Substitutions in a minibinder against an MXAN-0049 immunity protein

A tyrosine on a strand near the C-terminus stands out in the site studied here, on the bacterial Immunity MXAN-0049 protein domain-containing protein. The binder was a 71-residue minibinder. All structures and binding outcomes came from computational prediction, and none was measured.

Target sequence: MSERSDEYELSIDGLPPDIERLDLYFDSGNRITDNVDTIDVPYELYPEEYFVDNIIAPTRLGLLINKKVKAIFDSLDIKNIQYLNVRLLEKNTQSINQNYYIANVVGKYACVDKEASKLELFDDGDIQFINKLVLNINNGKDYGHIFRLSEFPSILIISDLLKTALAQNNVAGFKIYKPELFSL

Starting binder: MISRNLRRERLIEELAEAVEEGSDDAPEIIALLLEEGFTLESIERSLENYYKQRGLQNNGDGDSPFDDDYR

Co-folded model of the target and the binder:
């Protein structure tokens, strides 16, 4: 039986107009310097759907997380996240939900094992497709609990401690993969 | 301040939206993608990948007793 209710978890399918209008990227690994305080994110909630702690959204939005997830990140002393306030705006009712943040993870490390990974590259050497992702982690380096791949910044890597903290707090809405089982 | 790789991802997003809406903009977006180094075949694959959930990657190979991801 597929009793998993994640098919009814709210997700954002398109880019909010504010993101396009302001030319903002929250998936580059770079801190935005624009004087932007709040991002309006339209959504449509169908009758079966419900809010979750992490709302799946286009990667350009970074992470769209509630206060519960932010508290977990704070408890791990994660310092490489730029938070912006969000107004979730229901398209039909104009209802406003302000319990969420955009989390712009700022921090990139080059740790793709290009020999062990199965990659397809553009002619300029940038990664186009990942058929198998293998990381080359330097055990003496502190990557923190969440970071982006320099080689493909829209991909987020998390520590075992963060994964465990999310699970122990019953955080809903994240998809967590082992790199070898991930393809893009 | 976006990299070429992120600009490539943006163009795929624009194409996916144009196709879903039936917009007349799709041929122009395809032309831009070809300029960025795609082929028609890789555009099709990229559209398929656009709908995949990327999620979070964790390199801990079975170390966590609280693993609830999709395996």
């Amino acid at each position: 039986m597929s009793e998993r209710s994640d098919e009814y978890e709210l997700s954002i399918d398109g880019l909010p107009p504010d993101i396009e209008r302001l030319d903002l990227y929250f998936d580059s690994g770079n801190r935005i310097t624009d004087n932007v305080d709040t991002i309006d994110v339209p959504y449509e909630l169908y009758p079966e759907e419900y809010f979750v702690d992490n709302i799946i959204a286009p990667t350009r939005l970074g992470l769209l997380i509630n206060k519960k997830v932010k508290a977990i990140f704070d408890s791990l002393d994660i310092k490489n996240i730029q938070y912006l306030n969000v107004r979730l705006l229901e398209k039909n009712t104009q209802s406003i939900n302000q319990n969420y943040y955009i989390a712009n993870v700022v921090g990139k490390y080059a740790c793709v094992d290009k020999e062990a990974s199965k990659l397809e590259l553009f002619d300029d050497g940038d990664i186009q497709f990942i058929n198998k992702l293998v990381l080359n982690i330097n055990n003496g380096k502190d990557y923190g609990h969440i970071f982006r791949l320099s080689e493909f910044p829209s991909i987020l890597i998390i520590s075992d401690l963060l994964k465990t903290a999310l699970a122990q707090n019953n955080v809903a809405g994240f998809k967590i993969y082992k790199p070898e089982l991930f393809s893009l | 301040m976006i990299s070429r790789n992120l600009r490539r991802e943006r163009l795929i997003e624009e194409l996916a939206e144009a196709v879903e809406e039936g917009s007349d903009d799709a041929p122009e977006i395809i032309a831009l993608l070809l300029e960025e180094g795609f082929t028609l075949e890789s555009i099709e694959r990229s559209l398929e990948n656009y709908y995949k959930q990327r999620g979070l990657q964790n390199n801990g190979d079975g170390d966590s007793p609280f693993d609830d991801d999709y395996r």

Each candidate was built on the best design so far and compared with it, and its substitutions were kept only if it ranked higher. Below, substituted residues belong to the binder and their contact partners to the target.

The first candidate changed Glu36 to Val and Gly37 to Lys, where the second helix met a loop. Both original residues had only grazed the target's Phe122. The predicted verdict was a greatly impaired binder. No reliable binding arrangement emerged. Such faint contacts explained little, although replacing a glycine at the end of a helix may have disturbed the binder's own turn.

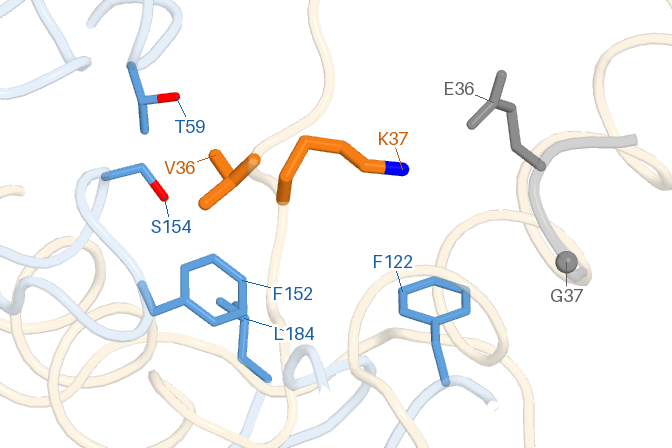
Glu36 to Val and Gly37 to Lys, overlaid on the earlier pose with target Phe122 and Phe152, showing old side chains in gray, new ones in orange and target residues in blue. Only one of the repeated predictions is pictured each time, with dashes for its possible hydrogen bonds; a bond that most other predictions lack is treated as absent in the text.

The next candidate changed Arg4 to Lys, Arg8 to Glu and Arg10 to Tyr in the first helix. Arg4 had formed a salt bridge with Asp124, Arg8 had bridged to Asp124 and Asp126 while resting on Phe122, and Arg10 had lain against Tyr25, near Arg60. The prediction flagged a possible large loss of affinity. The binder could not be placed with confidence. Glutamate facing the target's aspartates was a plausible cause, but it was not tested alone.

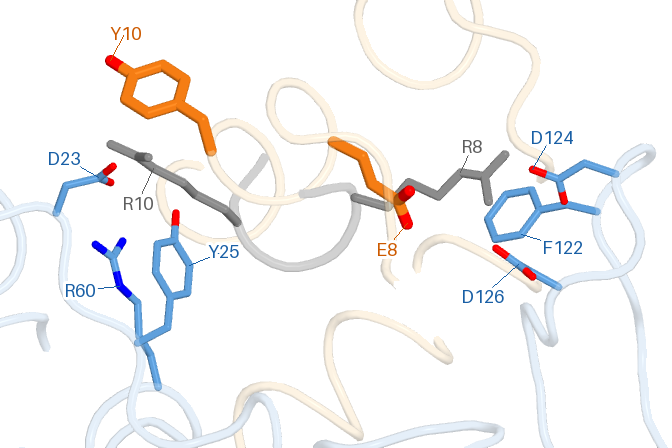
Arg8 to Glu and Arg10 to Tyr, overlaid on the earlier pose with target Tyr25, Phe122, Asp124 and Asp126.

Glu36 to Lys, on its own, reversed the charge of the residue that grazed Phe122. The modelled association seemed to deteriorate sharply. Lysine made equally little contact, but the binder moved, and its Gln53 left Ile56 while its Arg54 left Ser154 and Leu184. The effect was probably indirect, perhaps arising from the binder's shape or charge balance.

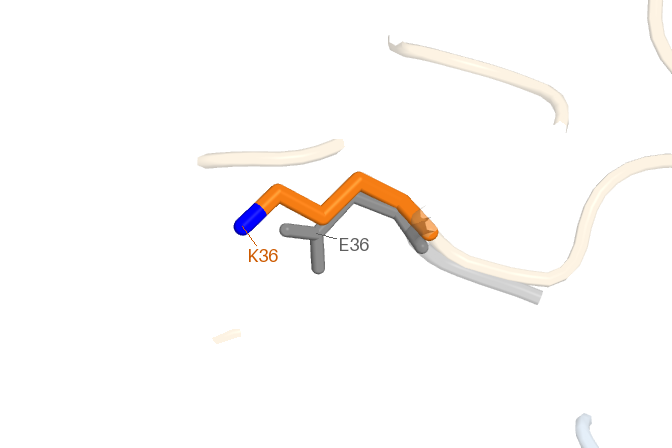
Glu36 to Lys, with no target residue close enough to be drawn.

Arg54 to Met and Asp69 to Glu altered the loop before the binder's strand and its C-terminal tail. Arg54 had rested against Thr59 and Leu184 and hydrogen-bonded to Ser154, while Asp69 had brushed Tyr177. The predicted hold on the target loosened. In a shifted pose, Met54 lay against Asp13, and Glu69 paired its backbone with Ile158 and Tyr177. The tail had apparently moved onto strands previously engaged by the binder's own strand, whose Leu56 lost Leu156.

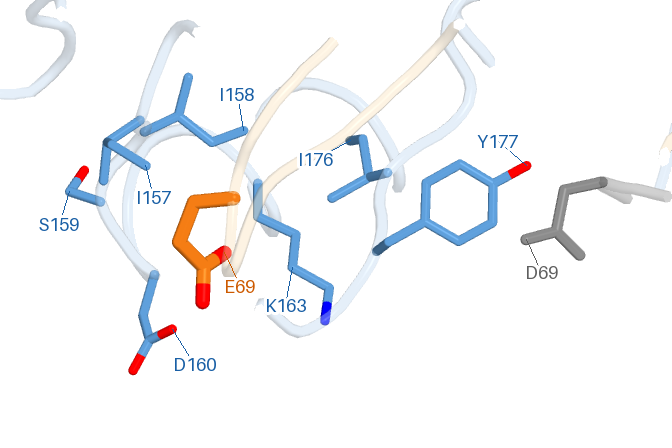
Asp69 to Glu with target Ile158, Asp160 and Tyr177, the old binder overlaid on the new pose.

Another candidate combined Glu13 to Gln, Arg45 to Lys and Tyr70 to Arg. Arg45, in the third helix, had formed a salt bridge with Glu120, lain against Phe129 and hydrogen-bonded to Asn131. Glu13 had skimmed Leu15, Thr59 and Arg60, and Tyr70 had no consistent partner. The computed effect on binding was detrimental. Lys45 kept Glu120 and Phe129 but not Asn131, and the binder's Phe66 left Ala167. Arginine's branched tip may have served more partners than lysine could, though the other substitutions could also have contributed.

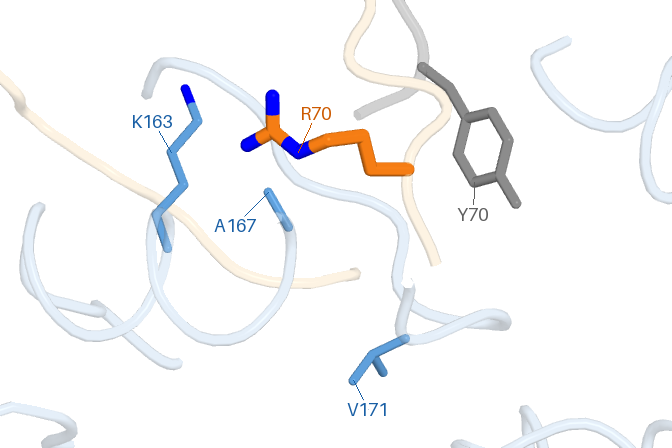
Tyr70 to Arg with target Lys163, Ala167 and Val171, the old binder overlaid on the new pose.

Glu36 to Lys was then paired with Asp67 to Ser, at a tail position that had lightly touched Lys178. Benchmarked against the best design so far, this candidate ranked lower for predicted binding. Ser67 settled against Ile158 and paired with its backbone, while the binder's Leu56 and Gln57 both lost Leu156. The tail again seemed to compete with the strand.

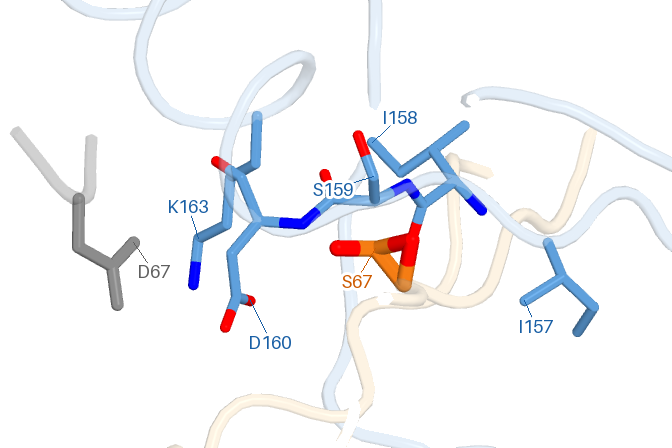
Asp67 to Ser with target Ile157, Ile158 and Asp160, the old binder overlaid on the new pose.

Arg45 to Leu, Lys52 to Thr and Asp61 to Glu came together. Arg45 had engaged Glu120, Phe129 and Asn131, Lys52 had grazed Ser183, and Asp61 had formed a salt bridge with Lys178. The computed verdict was a severely impaired binder. No dependable pose was found. Leucine could supply neither arginine's salt bridge nor its hydrogen bond, a likely but unseparated part of the loss.

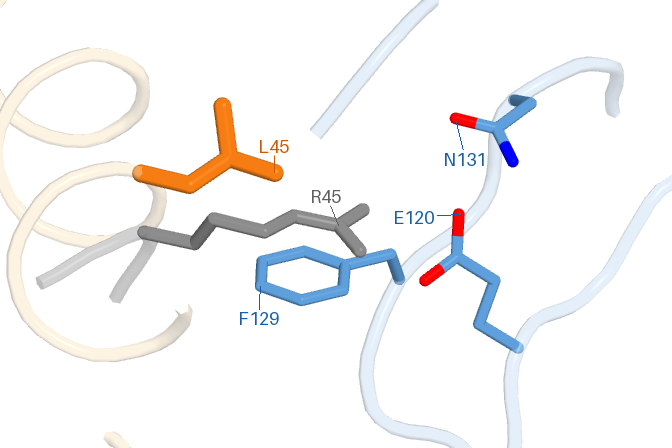
Arg45 to Leu with target Glu120, Phe129 and Asn131.

Arg54 to Lys kept the charge of the loop residue that had contacted Thr59, Ser154 and Leu184. The prediction flagged a possible loss of affinity. Lys54 only brushed Asp13, and the displaced binder lost the contacts of its Leu56 with Leu156 and Ile158. Since neither lysine nor methionine retained the original partners, arginine's flat, hydrogen-bonding tip probably mattered beyond charge or length.

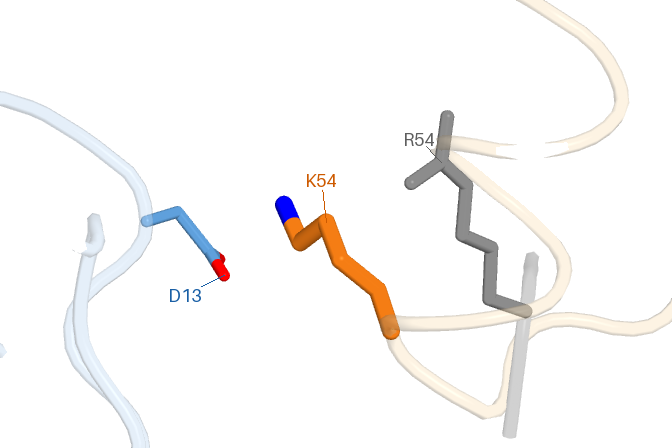
Arg54 to Lys with target Asp13, the old binder overlaid on the new pose.

The following candidate changed Asn5 to Glu, Leu56 to Pro and Asp69 to Pro. Leu56, in the strand, had nestled among Leu156, Ile158, Phe174 and Ile176, with backbone hydrogen bonds to Lys175 and Tyr177. Asn5 had skimmed the loops around Asp126 and Phe152, and Asp69 had brushed Tyr177. The modelled association seemed to deteriorate greatly. Glu5 reached Phe152 and Ser154, but Pro56 ended up against Glu7. Proline lacks the backbone NH used in strand pairing, which made it the likeliest cause.

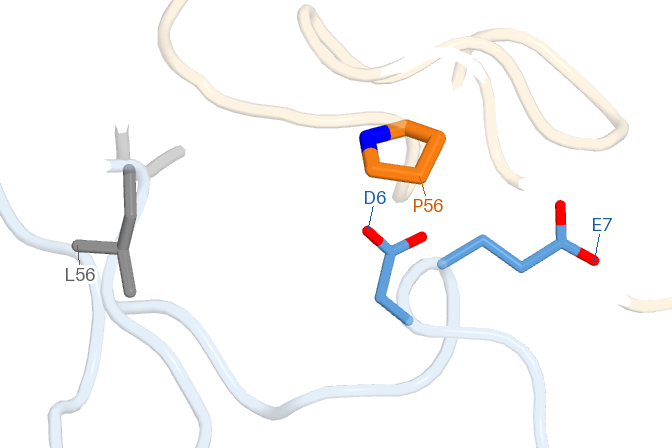
Leu56 to Pro with target Asp6 and Glu7, the old binder overlaid on the new pose.

Asn5 to Asp was combined with Ser42 to Ala. Asn5 had lain loosely near Asp126 and Glu151, and Ser42, in the third helix, had hydrogen-bonded to Gln128 and rested on Phe129. The predicted hold loosened greatly. The binder's position became uncertain. Either an added negative charge beside acidic residues or the missing hydroxyl could have been responsible.

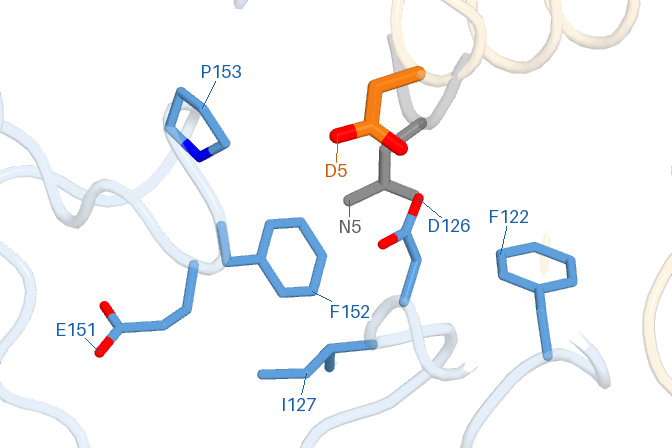
Asn5 to Asp with target Phe122, Asp126, Glu151 and Phe152.

Leu6 to Asp and Asp67 to Thr changed a first-helix residue that had lain against Ser28 and the tail residue that had grazed Lys178. The computed effect on binding was favorable, and both substitutions were carried forward. Neither new residue had a consistent partner, although the binder's Asn5 now rested against Asp126. The contacts did not clearly explain the gain or assign it to either substitution.

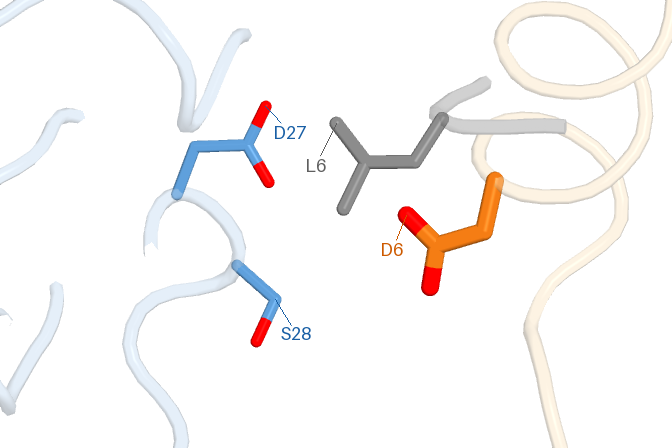
Leu6 to Asp with target Asp27 and Ser28.

Glu17 to Tyr replaced a first-helix acid that had sat close to the like-charged Glu20. Against the best design so far, the candidate ranked far lower for predicted binding. Tyr17 lay against Leu15. Removing a repulsion and adding a nonpolar contact would ordinarily be expected to help, so the contacts left this result unexplained.

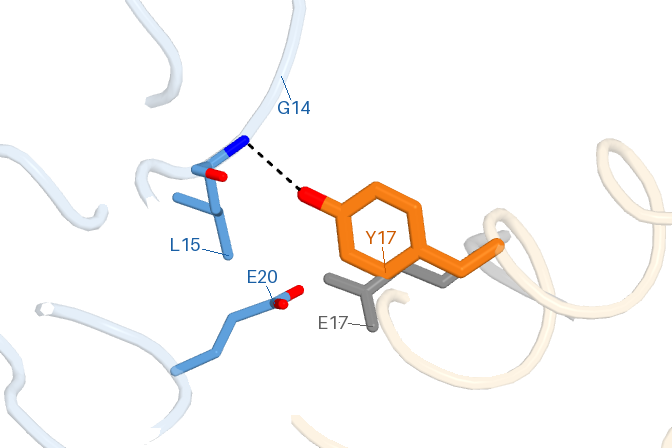
Glu17 to Tyr with target Gly14, Leu15 and Glu20.

Asn49 to Phe and Asp61 to Asn were tested together. Asn49, in the third helix, had rested on Leu184, and Asp61 by then only brushed Asp160. The predicted verdict was a heavily impaired binder. Phe49 touched both Phe129 and Leu184, but the binder shifted, its Arg54 losing Thr59 and its Asn59 losing Leu135. The larger ring may have pushed the helix out of place, although Asn61, which had no regular partner, could not be excluded.

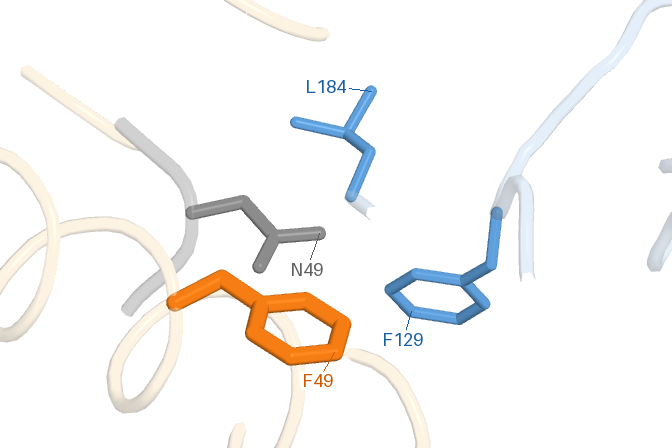
Asn49 to Phe with target Phe129 and Leu184.

Gln53 to Ala and Gln57 to Asp altered the end of the third helix and the strand. Gln53 had contacted Ile56 and Lys175. Gln57 had paired its backbone with Leu156 and Ile158 and lain against Ile157, Tyr177 and Phe182. The prediction flagged a possible large drop in affinity. Both positions lost their partners, and the tail residues Thr67 and Asp68 paired with Ile158 and Tyr177. Aspartate, charged and a poor strand former, probably suited this nonpolar surface badly.

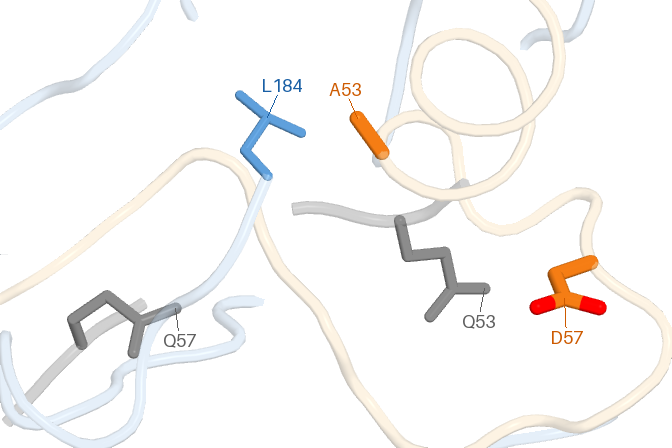
Gln53 to Ala and Gln57 to Asp with target Leu184, the old binder overlaid on the new pose.

Gln57 to Leu was a single substitution at the same strand position, which had lain against Ile157, Tyr177 and Phe182. The modelled association seemed to improve, and the substitution was carried forward. Leu57 took over the role first held by Leu56, sitting among Leu156, Ile158, Phe174 and Ile176 and pairing with Lys175 and Tyr177. The strand had thus slid by one residue. The binder's Lys52 gained hydrogen bonds to Ser183, while its Arg54 left Thr59 and Ser154. Leucine likely suited this hydrophobic pocket better than glutamine or aspartate, allowing a more favorable alignment.

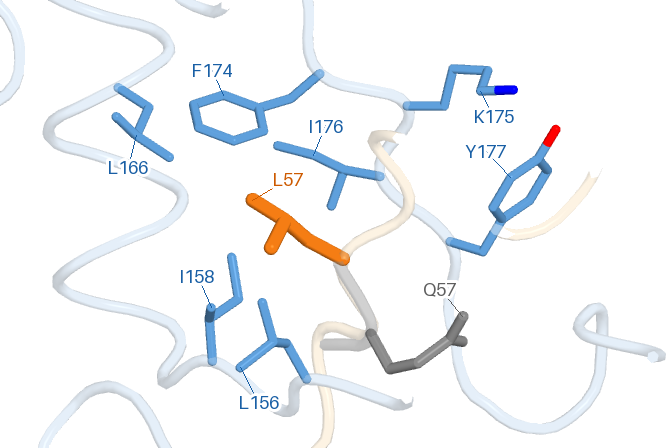
Gln57 to Leu with target Leu156, Ile158, Phe174, Ile176 and Tyr177.

Asn5 to Gln, Glu9 to Val and Phe66 to Ser followed. Asn5 had rested against Asp126, whereas Glu9 and Phe66 no longer had consistent partners. The predicted hold tightened, and all three were carried forward. Gln5 kept Asp126 and added a hydrogen bond to the backbone of Ile127, while Val9 and Ser66 remained unengaged. The binder's Lys52 and Asn59 gained hydrogen bonds to Lys175 and Ile158, respectively, although its Arg10 lost polar contacts with Asp23 and Tyr25. Glutamine's longer reach may have helped, but its contribution was not isolated.

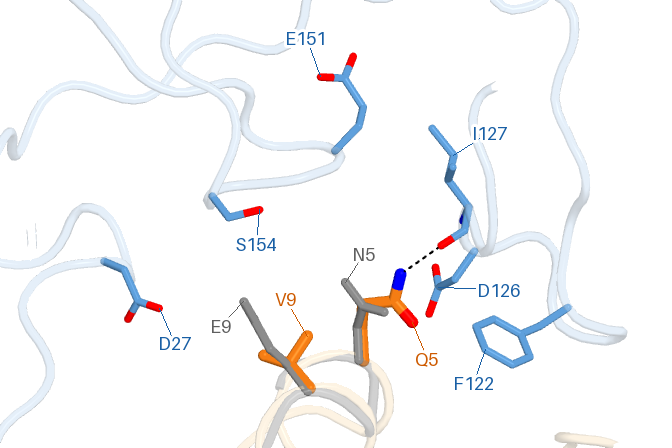
Asn5 to Gln and Glu9 to Val with target Asp126, Ile127 and Ser154.

Lys52 to Tyr, Gly55 to Ala and Leu57 to Phe changed the strand and the residues leading into it. Lys52 had contacted Lys175, Ser183 and Leu184, Gly55 had paired with the backbone of Lys175, and Leu57 had occupied the pocket. The computed effect on binding was strongly detrimental. All three new residues made only glancing contacts, and the binder's Leu56 moved against Ile176. Phenylalanine may have been too bulky for the pocket, but the other substitutions could also have upset the alignment.

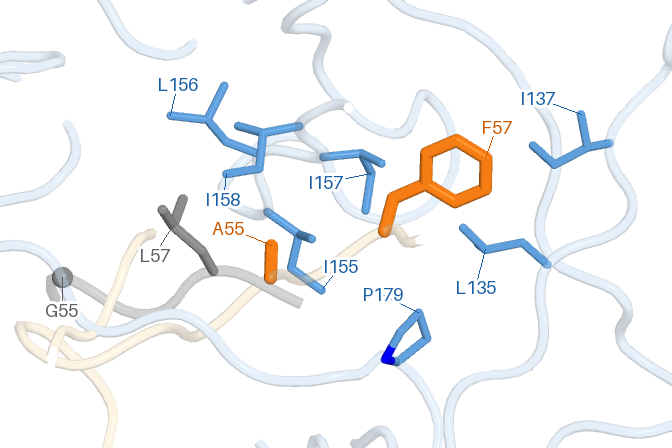
Gly55 to Ala and Leu57 to Phe with target Leu156, Ile157 and Ile158, the old binder overlaid on the new pose.

Gly55 to Trp, alone, replaced the loop glycine that had hydrogen-bonded to the backbone of Lys175. Compared with the best design so far, it ranked far lower for predicted binding. Trp55 spread across Lys175, Tyr177, Phe182 and Leu184, but the binder's Leu56 returned to the pocket and its Lys52 lost hydrogen bonds to Lys175 and Ser183. As with alanine, a side chain here seemed to push the strand toward its earlier alignment, suggesting that the newer one needed glycine's small size or flexibility.

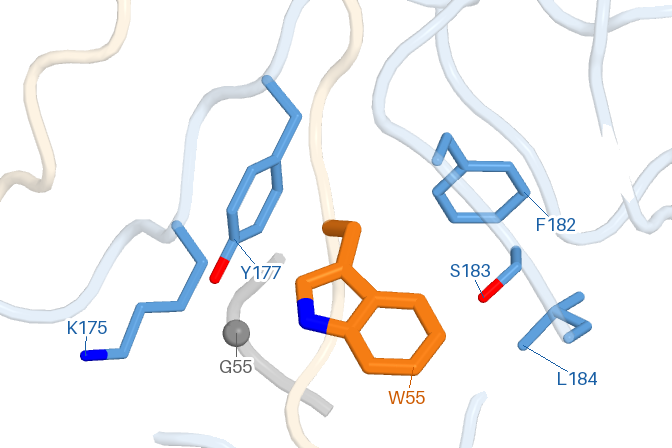
Gly55 to Trp with target Lys175, Tyr177, Phe182 and Leu184, the old binder overlaid on the new pose.

The best design overall carried Asn5 to Gln, Leu6 to Asp, Glu9 to Val, Gln57 to Leu, Phe66 to Ser and Asp67 to Thr. It ranked far above the starting binder for predicted binding, with a confidently modelled interface.

Final binder: MISRQDRRVRLIEELAEAVEEGSDDAPEIIALLLEEGFTLESIERSLENYYKQRGLLNNGDGDSPSTDDYR

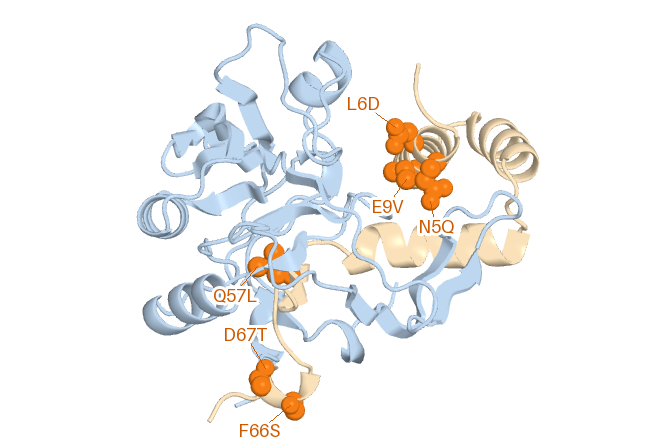
The whole final complex, with the target in pale blue, the binder in pale orange and side chains that differ from the start as orange spheres.

The predictions favored a binder strand paired with the target's backbone at Leu156, Ile158, Lys175 and Tyr177. On the binder, this meant leucine at position 57 in the pocket lined by Leu156, Ile158, Phe174 and Ile176, Leu56 against Tyr177 and Phe182, and glycine at 55. Lys52 hydrogen-bonded to Ser183, and Arg54 finally lay near the target's Asp13 and Pro58. The helices supplied polar support, with Arg4 and Arg8 facing the acidic Asp124 and Asp126, the neutral Gln5 reaching Ile127, Ser42 meeting Gln128, and Arg45 spanning Glu120, Phe129 and Asn131.

Taken singly, lysine at binder positions 36 or 54 and large aromatics at 17 or 55 were disfavored. Less directly, the predictions argued against proline, aspartate or phenylalanine at 56 or 57 as tested, acids facing the target's acidic loop, and replacing Arg45. Added contacts were not favored when they came at the cost of the strand's alignment.